Interviewer: The target is a DUF6894 domain-containing protein from Sphingomonadales, possibly just one domain of it: MTRYYFHLYNDEITHDEEGMELADLDAAREWGRREVQYQAAESVKAHGHLILSHRLVICDAGGEVATITFGDVVRVG

The starting binder is a nanobody, numbered sequentially along its chain: QVQLQESGGGLVQAGGSLRLSCAASRSDYNIIIMNWYRQPPGMQRELVATIFFLFIRDYADSVKGRFTISRDRARNTVYLQMNSLKPEDTGVYYCNAIVQDKESGDEYDYWGQGTQVTVSS

The two are predicted to dock like this:
């Protein structure tokens, strides 16, 4: 179990100060992907835009370990 | 097994406020999605508010602007702040959680026992 922190960089910056205990980085990426999918949808609903460079950054105690962009979870045709 | 325990219900005058809590009994699960439902007398259970994953919140139209869902991950607890209450808000309020086992990653659906909210005119 490792504590991971999820920081959201969209129209604002939202820092995760509490974190979440997850089994490993793969689990953290799965949680991050779900959050980014929902955030991308909300961006369209609330603001009428989808900015593919908006992102969620996953950190552990040692620092940044992954980044998931809105572009990683959507396909724009 | 996760048990969800609602609290904070009661009798309140119209225009008043209540704060419901839903506490999960174990810390070895992560709450993915938490829902508040309500069942008015003689009616079907209806979705009131949802908190998704980390940050996203959604509400039934009938409660937007009056109700606020929030979570405290350290206490494994979700709250429903209910303001400007109306007699139509009367019912049994249930919390429902989709949780994930921290070790296995398996997902489960749990329901609380409910807490009564009565709004008098």
């Amino acid at each position: 179990m490792t504590r991971y922190y999820f920081h959201l960089y969209n129209d604002e910056i939202t820092h995760d100060e509490e974190g979440m205990e997850l089994a490993d980085l793969d689990a953290a990426r799965e949680w991050g992907r779900r959050e980014v999918q929902y955030q991308a949808a909300e961006s369209v609903k609330a603001h009428g835009h989808l900015i593919l460079s908006h992102r969620l950054v996953i950190c552990d105690a040692g620092g940044e370990v992954a980044t998931i962009t809105f572009g990683d979870v959507v396909r724009v045709g | 097994q996760v048990q969800l325990q609602e609290s904070g219900g009661g009798l309140v005058q119209a225009g008043g406020s209540l704060r419901l809590s839903c506490a999960a009994s174990r810390s070895d699960y992560n709450i993915i999605i938490m829902n508040w439902y309500r069942q008015p007398p003689g009616m079907q259970r209806e979705l009131v508010a949802t908190i998704f994953f980390l940050f996203i919140r959604d509400y039934a139209d009938s409660v937007k602007g009056r109700f606020t869902i929030s979570r405290d991950r350290a206490r494994n607890t979700v709250y429903l702040q209910m303001n400007s209450l109306k007699p139509e808000d009367t019912g049994v309020y249930y919390c429902n959680a989709i949780v994930q086992d921290k070790e296995s990653g398996d997902e489960y659906d749990y329901w609380g026992q409910g807490t009564q909210v009565t709004v008098s005119s």

Where do they meet?

Designer: On a target helix bearing Trp31, Arg34, Glu35 and Tyr38, and on neighboring strands and loops. The binder's CDR2 lies against both helix and strands, CDR1 and CDR3 reach target Trp31, and framework Arg73 pairs with target Asp16 and Glu18. Every structure and outcome here is a computer prediction, not a measurement.

Interviewer: What does the binder mutation Phe55His do?

Designer: Predicted binding is weaker. Phe55, in CDR2, rests against target Leu8, Thr14 and Glu35, and its backbone hydrogen-bonds to Glu35. Histidine gives no reliable pose, perhaps because its smaller, more polar ring suits this partly greasy patch less well.

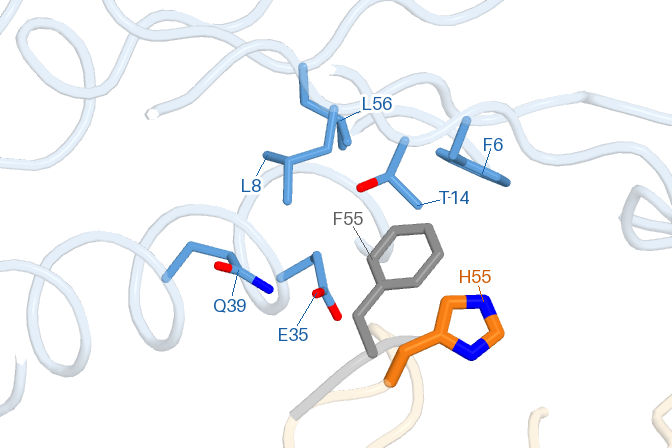
Phe55His overlaid on the earlier pose, with the old side chain gray, the new one orange, and target residues including Leu8, Thr14 and Glu35 blue. Here and below, any dashes link polar atoms that lie close in one sampled model; the description keeps to bonds found in a majority of the models.

Interviewer: And Phe55Leu?

Designer: Also a predicted loss, with no dependable placement. Leucine is hydrophobic, so greasiness alone seems insufficient; the patch may need a broad ring.

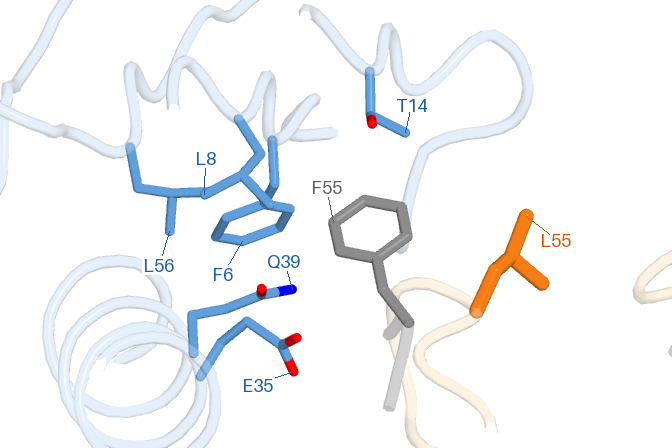
Phe55Leu with target Phe6, Leu8, Thr14 and Glu35.

Interviewer: What about Leu54Phe, next door?

Designer: The modelled interaction gets weaker. Leu54 nestles among target Phe6, Trp31 and Glu35, also hydrogen-bonding to Glu35 through its backbone. The pose becomes uncertain with phenylalanine, which may be too bulky there.

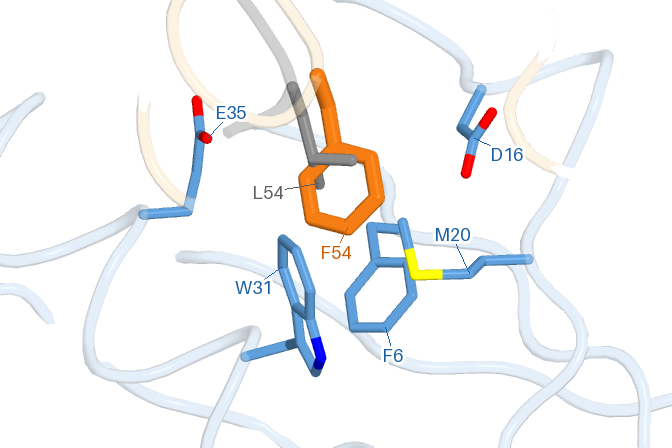
Leu54Phe with target Phe6, Trp31 and Glu35.

Interviewer: How does Phe53Val/Leu54Ala/Ile56Asn/Lys102Gln fare?

Designer: This candidate is expected to be a weaker binder. It trims or makes polar the CDR2 side chains covering the target helix from Trp31 to Gln39, and replaces the CDR3 lysine touching target Met1. No trustworthy pose emerges, and no single mutation can be blamed.

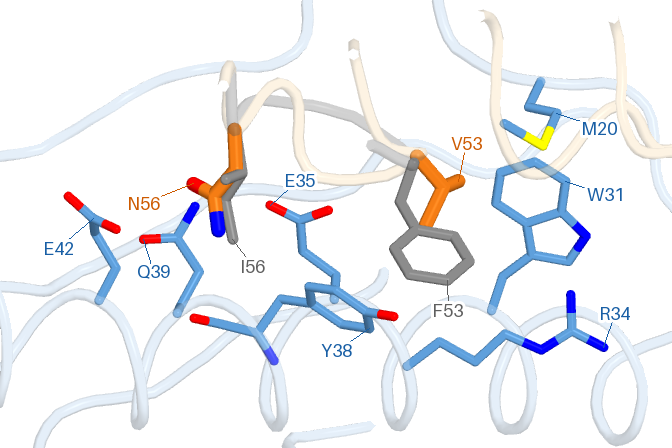
Ile56Asn and Phe53Val overlaid on the earlier pose, with target Trp31, Arg34, Tyr38 and Gln39.

Interviewer: And Val99Leu, in CDR3?

Designer: A predicted gain, making it the running best. Neither side chain touches the target consistently, so the contacts don't explain why.

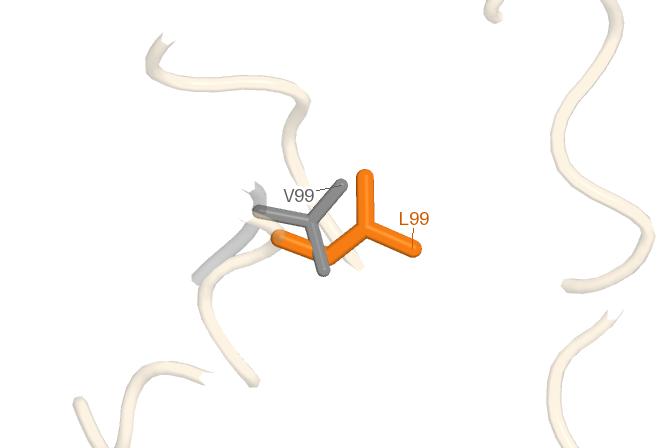
Val99Leu, with no target residue near enough to show.

Interviewer: What comes of Asn30Thr/Phe53Val/Phe55Leu/Gln100Leu?

Designer: Predicted binding is far weaker, and the pose is unresolved. In the running best, binder Asn30, Phe53 and Gln100 all touch target Trp31, with hydrogen bonds from Asn30 to the target's Glu21 backbone and from Gln100 to Trp31. Leucine's side chain cannot make that last bond, and Phe55Leu is already unfavorable alone, but each mutation's share is unknown.

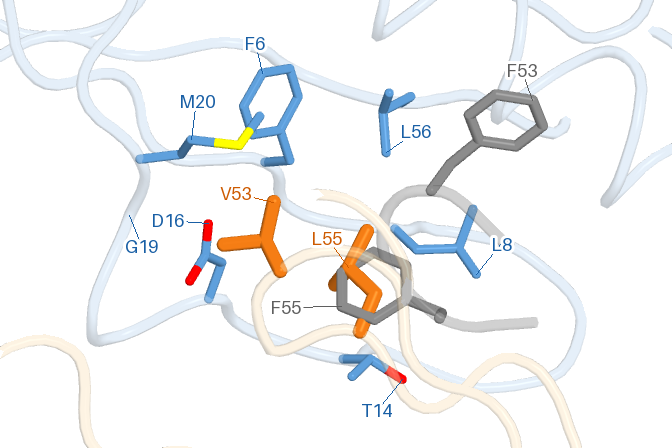
Phe55Leu and Phe53Val with target Phe6, Leu8, Thr14 and Met20.

Interviewer: What about Ile56Thr?

Designer: It is computed to be unfavorable. Ile56 lies against target Tyr38 and Gln39. Threonine keeps the Tyr38 contact and hydrogen-bonds to Gln39, but binder Phe55 loses its backbone bond to target Glu35. The new polar contact apparently doesn't repay that loss and the reduced hydrophobic surface.

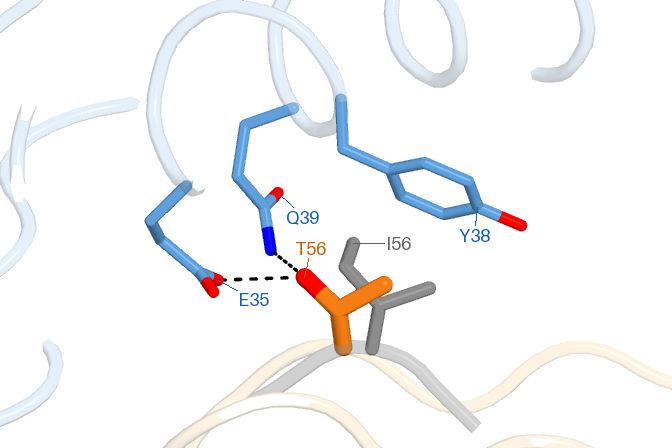
Ile56Thr with target Glu35, Tyr38 and Gln39.

Interviewer: And Asn30Tyr/Ile32Tyr/Ile56Gly/Ser104Thr?

Designer: The modelled interaction gets weaker. Both CDR1 tyrosines touch target Trp31, with Tyr30 also reaching Leu22 and Tyr32 reaching Arg34. But position 30 gives up target Met20 and Glu21, Gly56 only grazes the helix, and Thr104, like the serine, makes no lasting contact. Binder Phe53 and Gln100 also lose Trp31, so the new rings may be crowding them out.

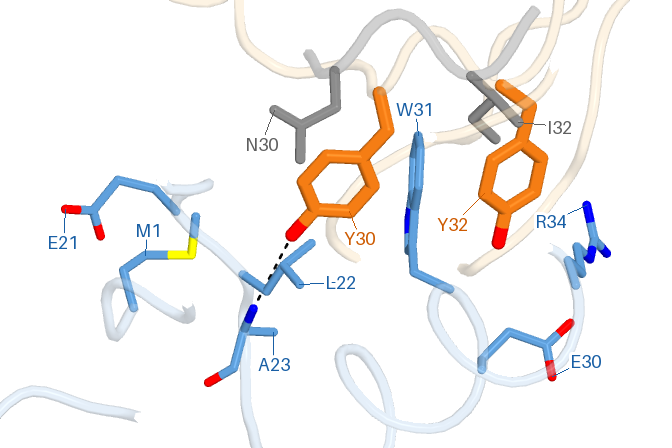
Asn30Tyr and Ile32Tyr with target Glu21, Leu22, Trp31 and Arg34.

Interviewer: What does Ile33Ser do?

Designer: Predicted binding is essentially unchanged, and the running best stays. This CDR1 position has no stable target contact either way, while binder Ile56 trades target Gln39 for Glu35.

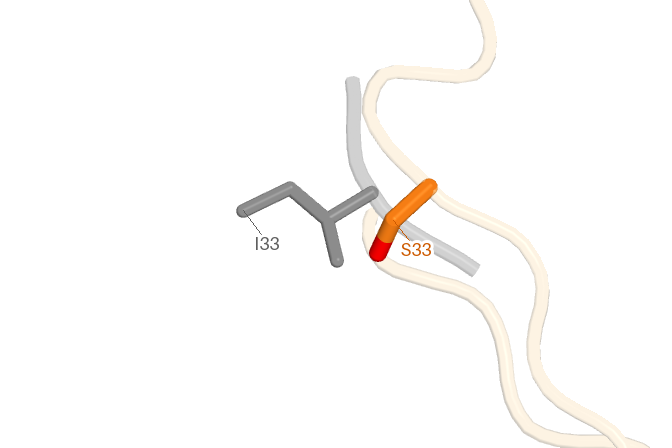
Ile33Ser, with no target residue within drawing range.

Interviewer: And Gly105Arg?

Designer: That candidate is expected to be a stronger binder and becomes the running best. Glycine in this CDR3 position has no regular partner, whereas arginine reaches target Ala27 and forms a salt bridge with Glu30. Its long, positive side chain suits this acidic end of the helix, seemingly outweighing binder Gln100's lost packing against target Trp31.

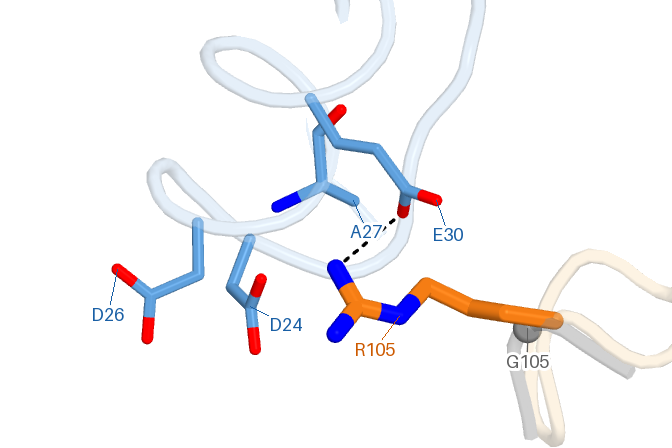
Gly105Arg with target Asp26, Ala27 and Glu30.

Interviewer: What happens with Phe55Tyr?

Designer: The modelled interaction gets stronger, so it carries forward. Tyrosine keeps the contacts with target Leu8, Thr14 and Glu35, including the backbone bond. Where phenylalanine simply leans on target Phe6, tyrosine hydrogen-bonds to that residue's backbone. Unlike histidine or leucine, it preserves the six-membered ring, and its added hydroxyl probably accounts for the gain.

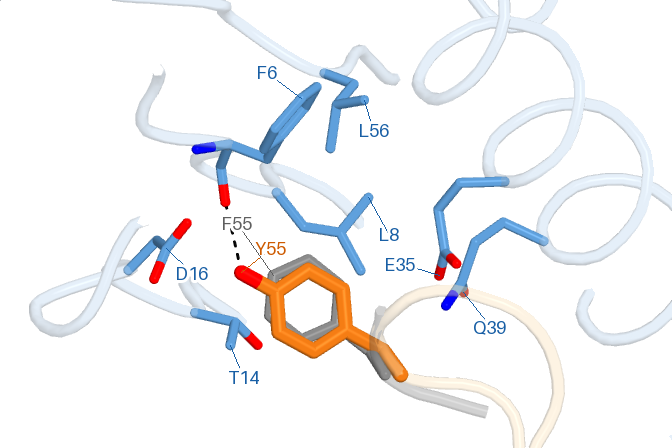
Phe55Tyr with target Phe6, Leu8, Thr14 and Glu35.

Interviewer: And Leu54Tyr?

Designer: A predicted loss. Tyrosine leaves leucine's niche and the Glu35 backbone bond, settling against target Glu18 and Gly19 as the binder shifts. Binder Phe52 and Phe53 pick up target Phe6 but lose Tyr38 and Arg34 respectively, and binder Asn30 loses Trp31. Together with Leu54Phe, this suggests the niche is too tight for a ring.

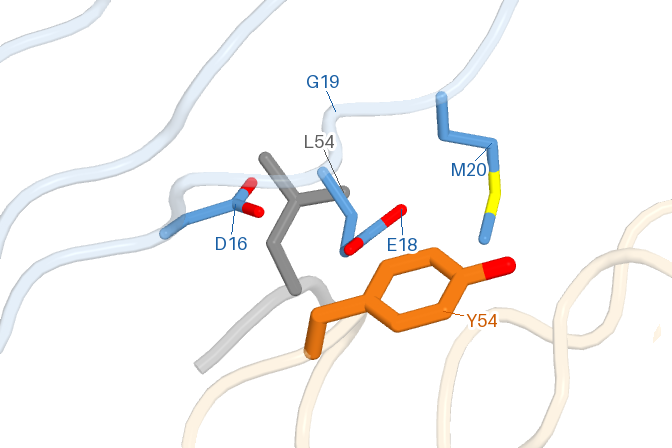
Leu54Tyr, with the old binder overlaid on the new pose, beside target Asp16, Glu18, Gly19 and Met20.

Interviewer: How about Ile32Val/Phe53Pro/Leu54Glu/Tyr55Asn?

Designer: Predicted binding is much weaker, with no credible pose. Valine shortens a contact with target Trp31, proline constrains CDR2, glutamate puts negative charge near target Glu35, and asparagine removes the ring at 55. Any of these could contribute.

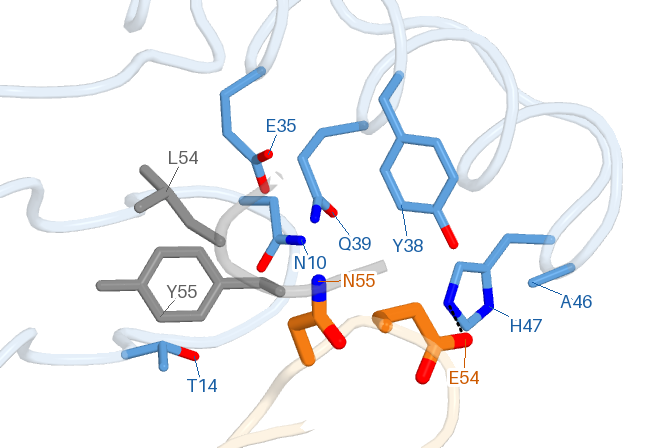
Tyr55Asn and Leu54Glu with target Thr14, Glu35, Tyr38 and Gln39.

Interviewer: What does Phe52Arg do?

Designer: It brings a large predicted loss. Phe52, in CDR2, rests on target Tyr38. With arginine the binder has no well-defined placement, so the contacts can't show why.

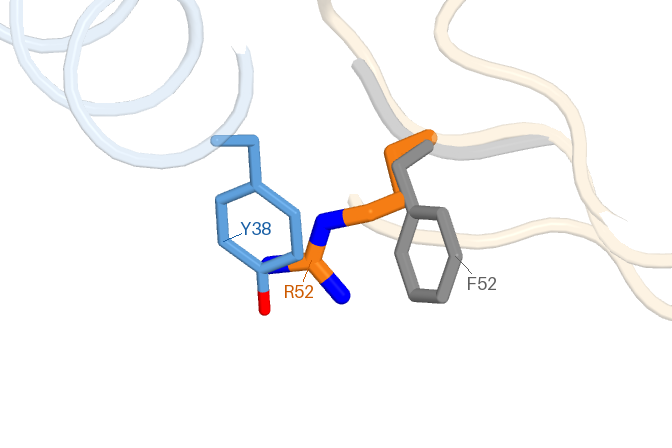
Phe52Arg overlaid on the earlier pose, with target Tyr38.

Interviewer: And Phe52Arg/Phe53Gly/Ile98Asp/Gln100Glu?

Designer: This combination is computed to be favorable and becomes the running best. Arg52 now lies against target Tyr38, Gly53 only brushes the helix, and Asp98, like the isoleucine, has no persistent target contact. Glu100 keeps the hydrogen bond to target Trp31, packs against it and forms a salt bridge with Arg34, despite target Glu30's like charge nearby. Binder Ile32 also gains target Arg34, and binder Asp58 pairs with target Lys45.

Arginine's effect at 52 evidently depends on its company. Removing Phe53 might make room, or the new charge pairs might compensate, but the gain belongs to the whole set.

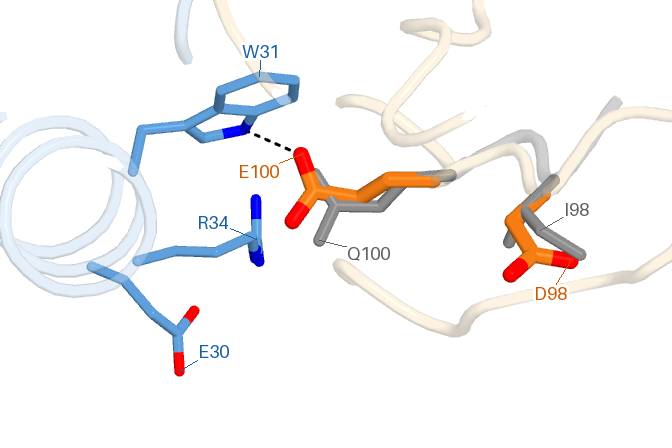
Gln100Glu and Ile98Asp with target Glu30, Trp31 and Arg34.

Interviewer: What about Ile56Thr on this background?

Designer: The modelled interaction gets far weaker. Ile56 here spans target Tyr38, Gln39 and Glu42. Threonine again keeps Tyr38 and hydrogen-bonds to Gln39, but loses Glu42. Binder Glu100 loses its salt bridge to target Arg34, and binder Arg73 its hydrogen bond to the target's Gly19 backbone. Isoleucine may therefore help seat the whole binder.

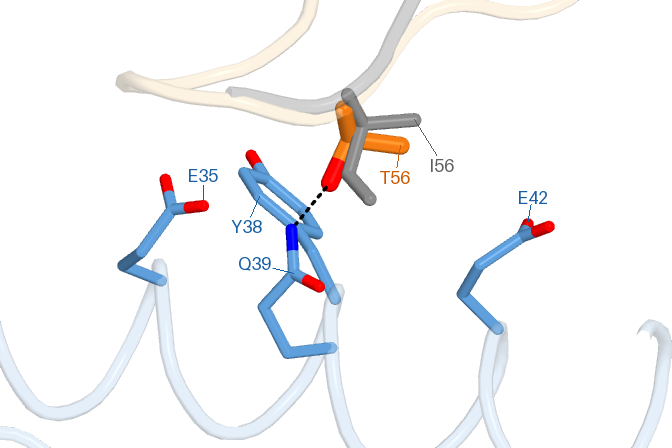
Ile56Thr with target Tyr38, Gln39 and Glu42.

Interviewer: Which candidate is best overall?

Designer: The one carrying Phe52Arg/Phe53Gly/Phe55Tyr/Ile98Asp/Val99Leu/Gln100Glu/Gly105Arg. It has a confidently modelled interface and is expected to be a far stronger binder than the start: QVQLQESGGGLVQAGGSLRLSCAASRSDYNIIIMNWYRQPPGMQRELVATIRGLYIRDYADSVKGRFTISRDRARNTVYLQMNSLKPEDTGVYYCNADLEDKESRDEYDYWGQGTQVTVSS

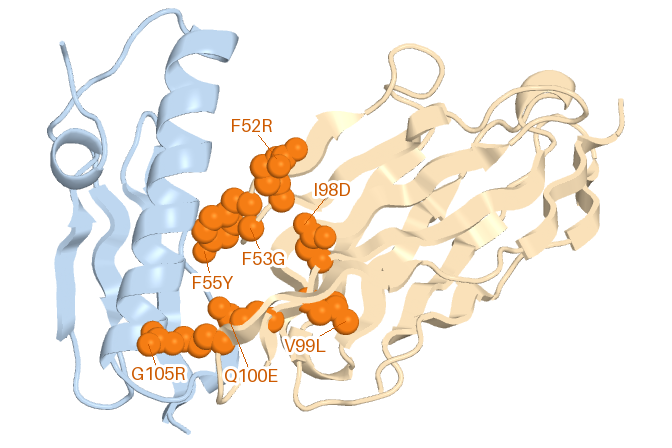
The final complex, with the target pale blue, the binder pale orange, and side chains that differ from the start as orange spheres.

Interviewer: What does this target want from a binder?

Designer: The predictions favor a CDR2 core of leucine at 54, tyrosine at 55 and isoleucine at 56. Leucine fits between target Phe6 and Trp31, tyrosine bonds to the Phe6 backbone, and isoleucine covers Tyr38 and Gln39, while the backbone at 54 and 55 holds target Glu35.

Around that core, they favor complementary charges: binder Arg105 for target Glu30, binder Glu100 and Glu107 for target Arg34, binder Asp58 for target Lys45, and binder Arg73 for target Asp16 and Glu18. Of these, only Arg105 is tested alone. Binder Asn30 and Ile32 complete the packing around target Trp31.

They argue against rings at 54, smaller side chains at 55, threonine at 56, and arginine at 52 without its accompanying mutations.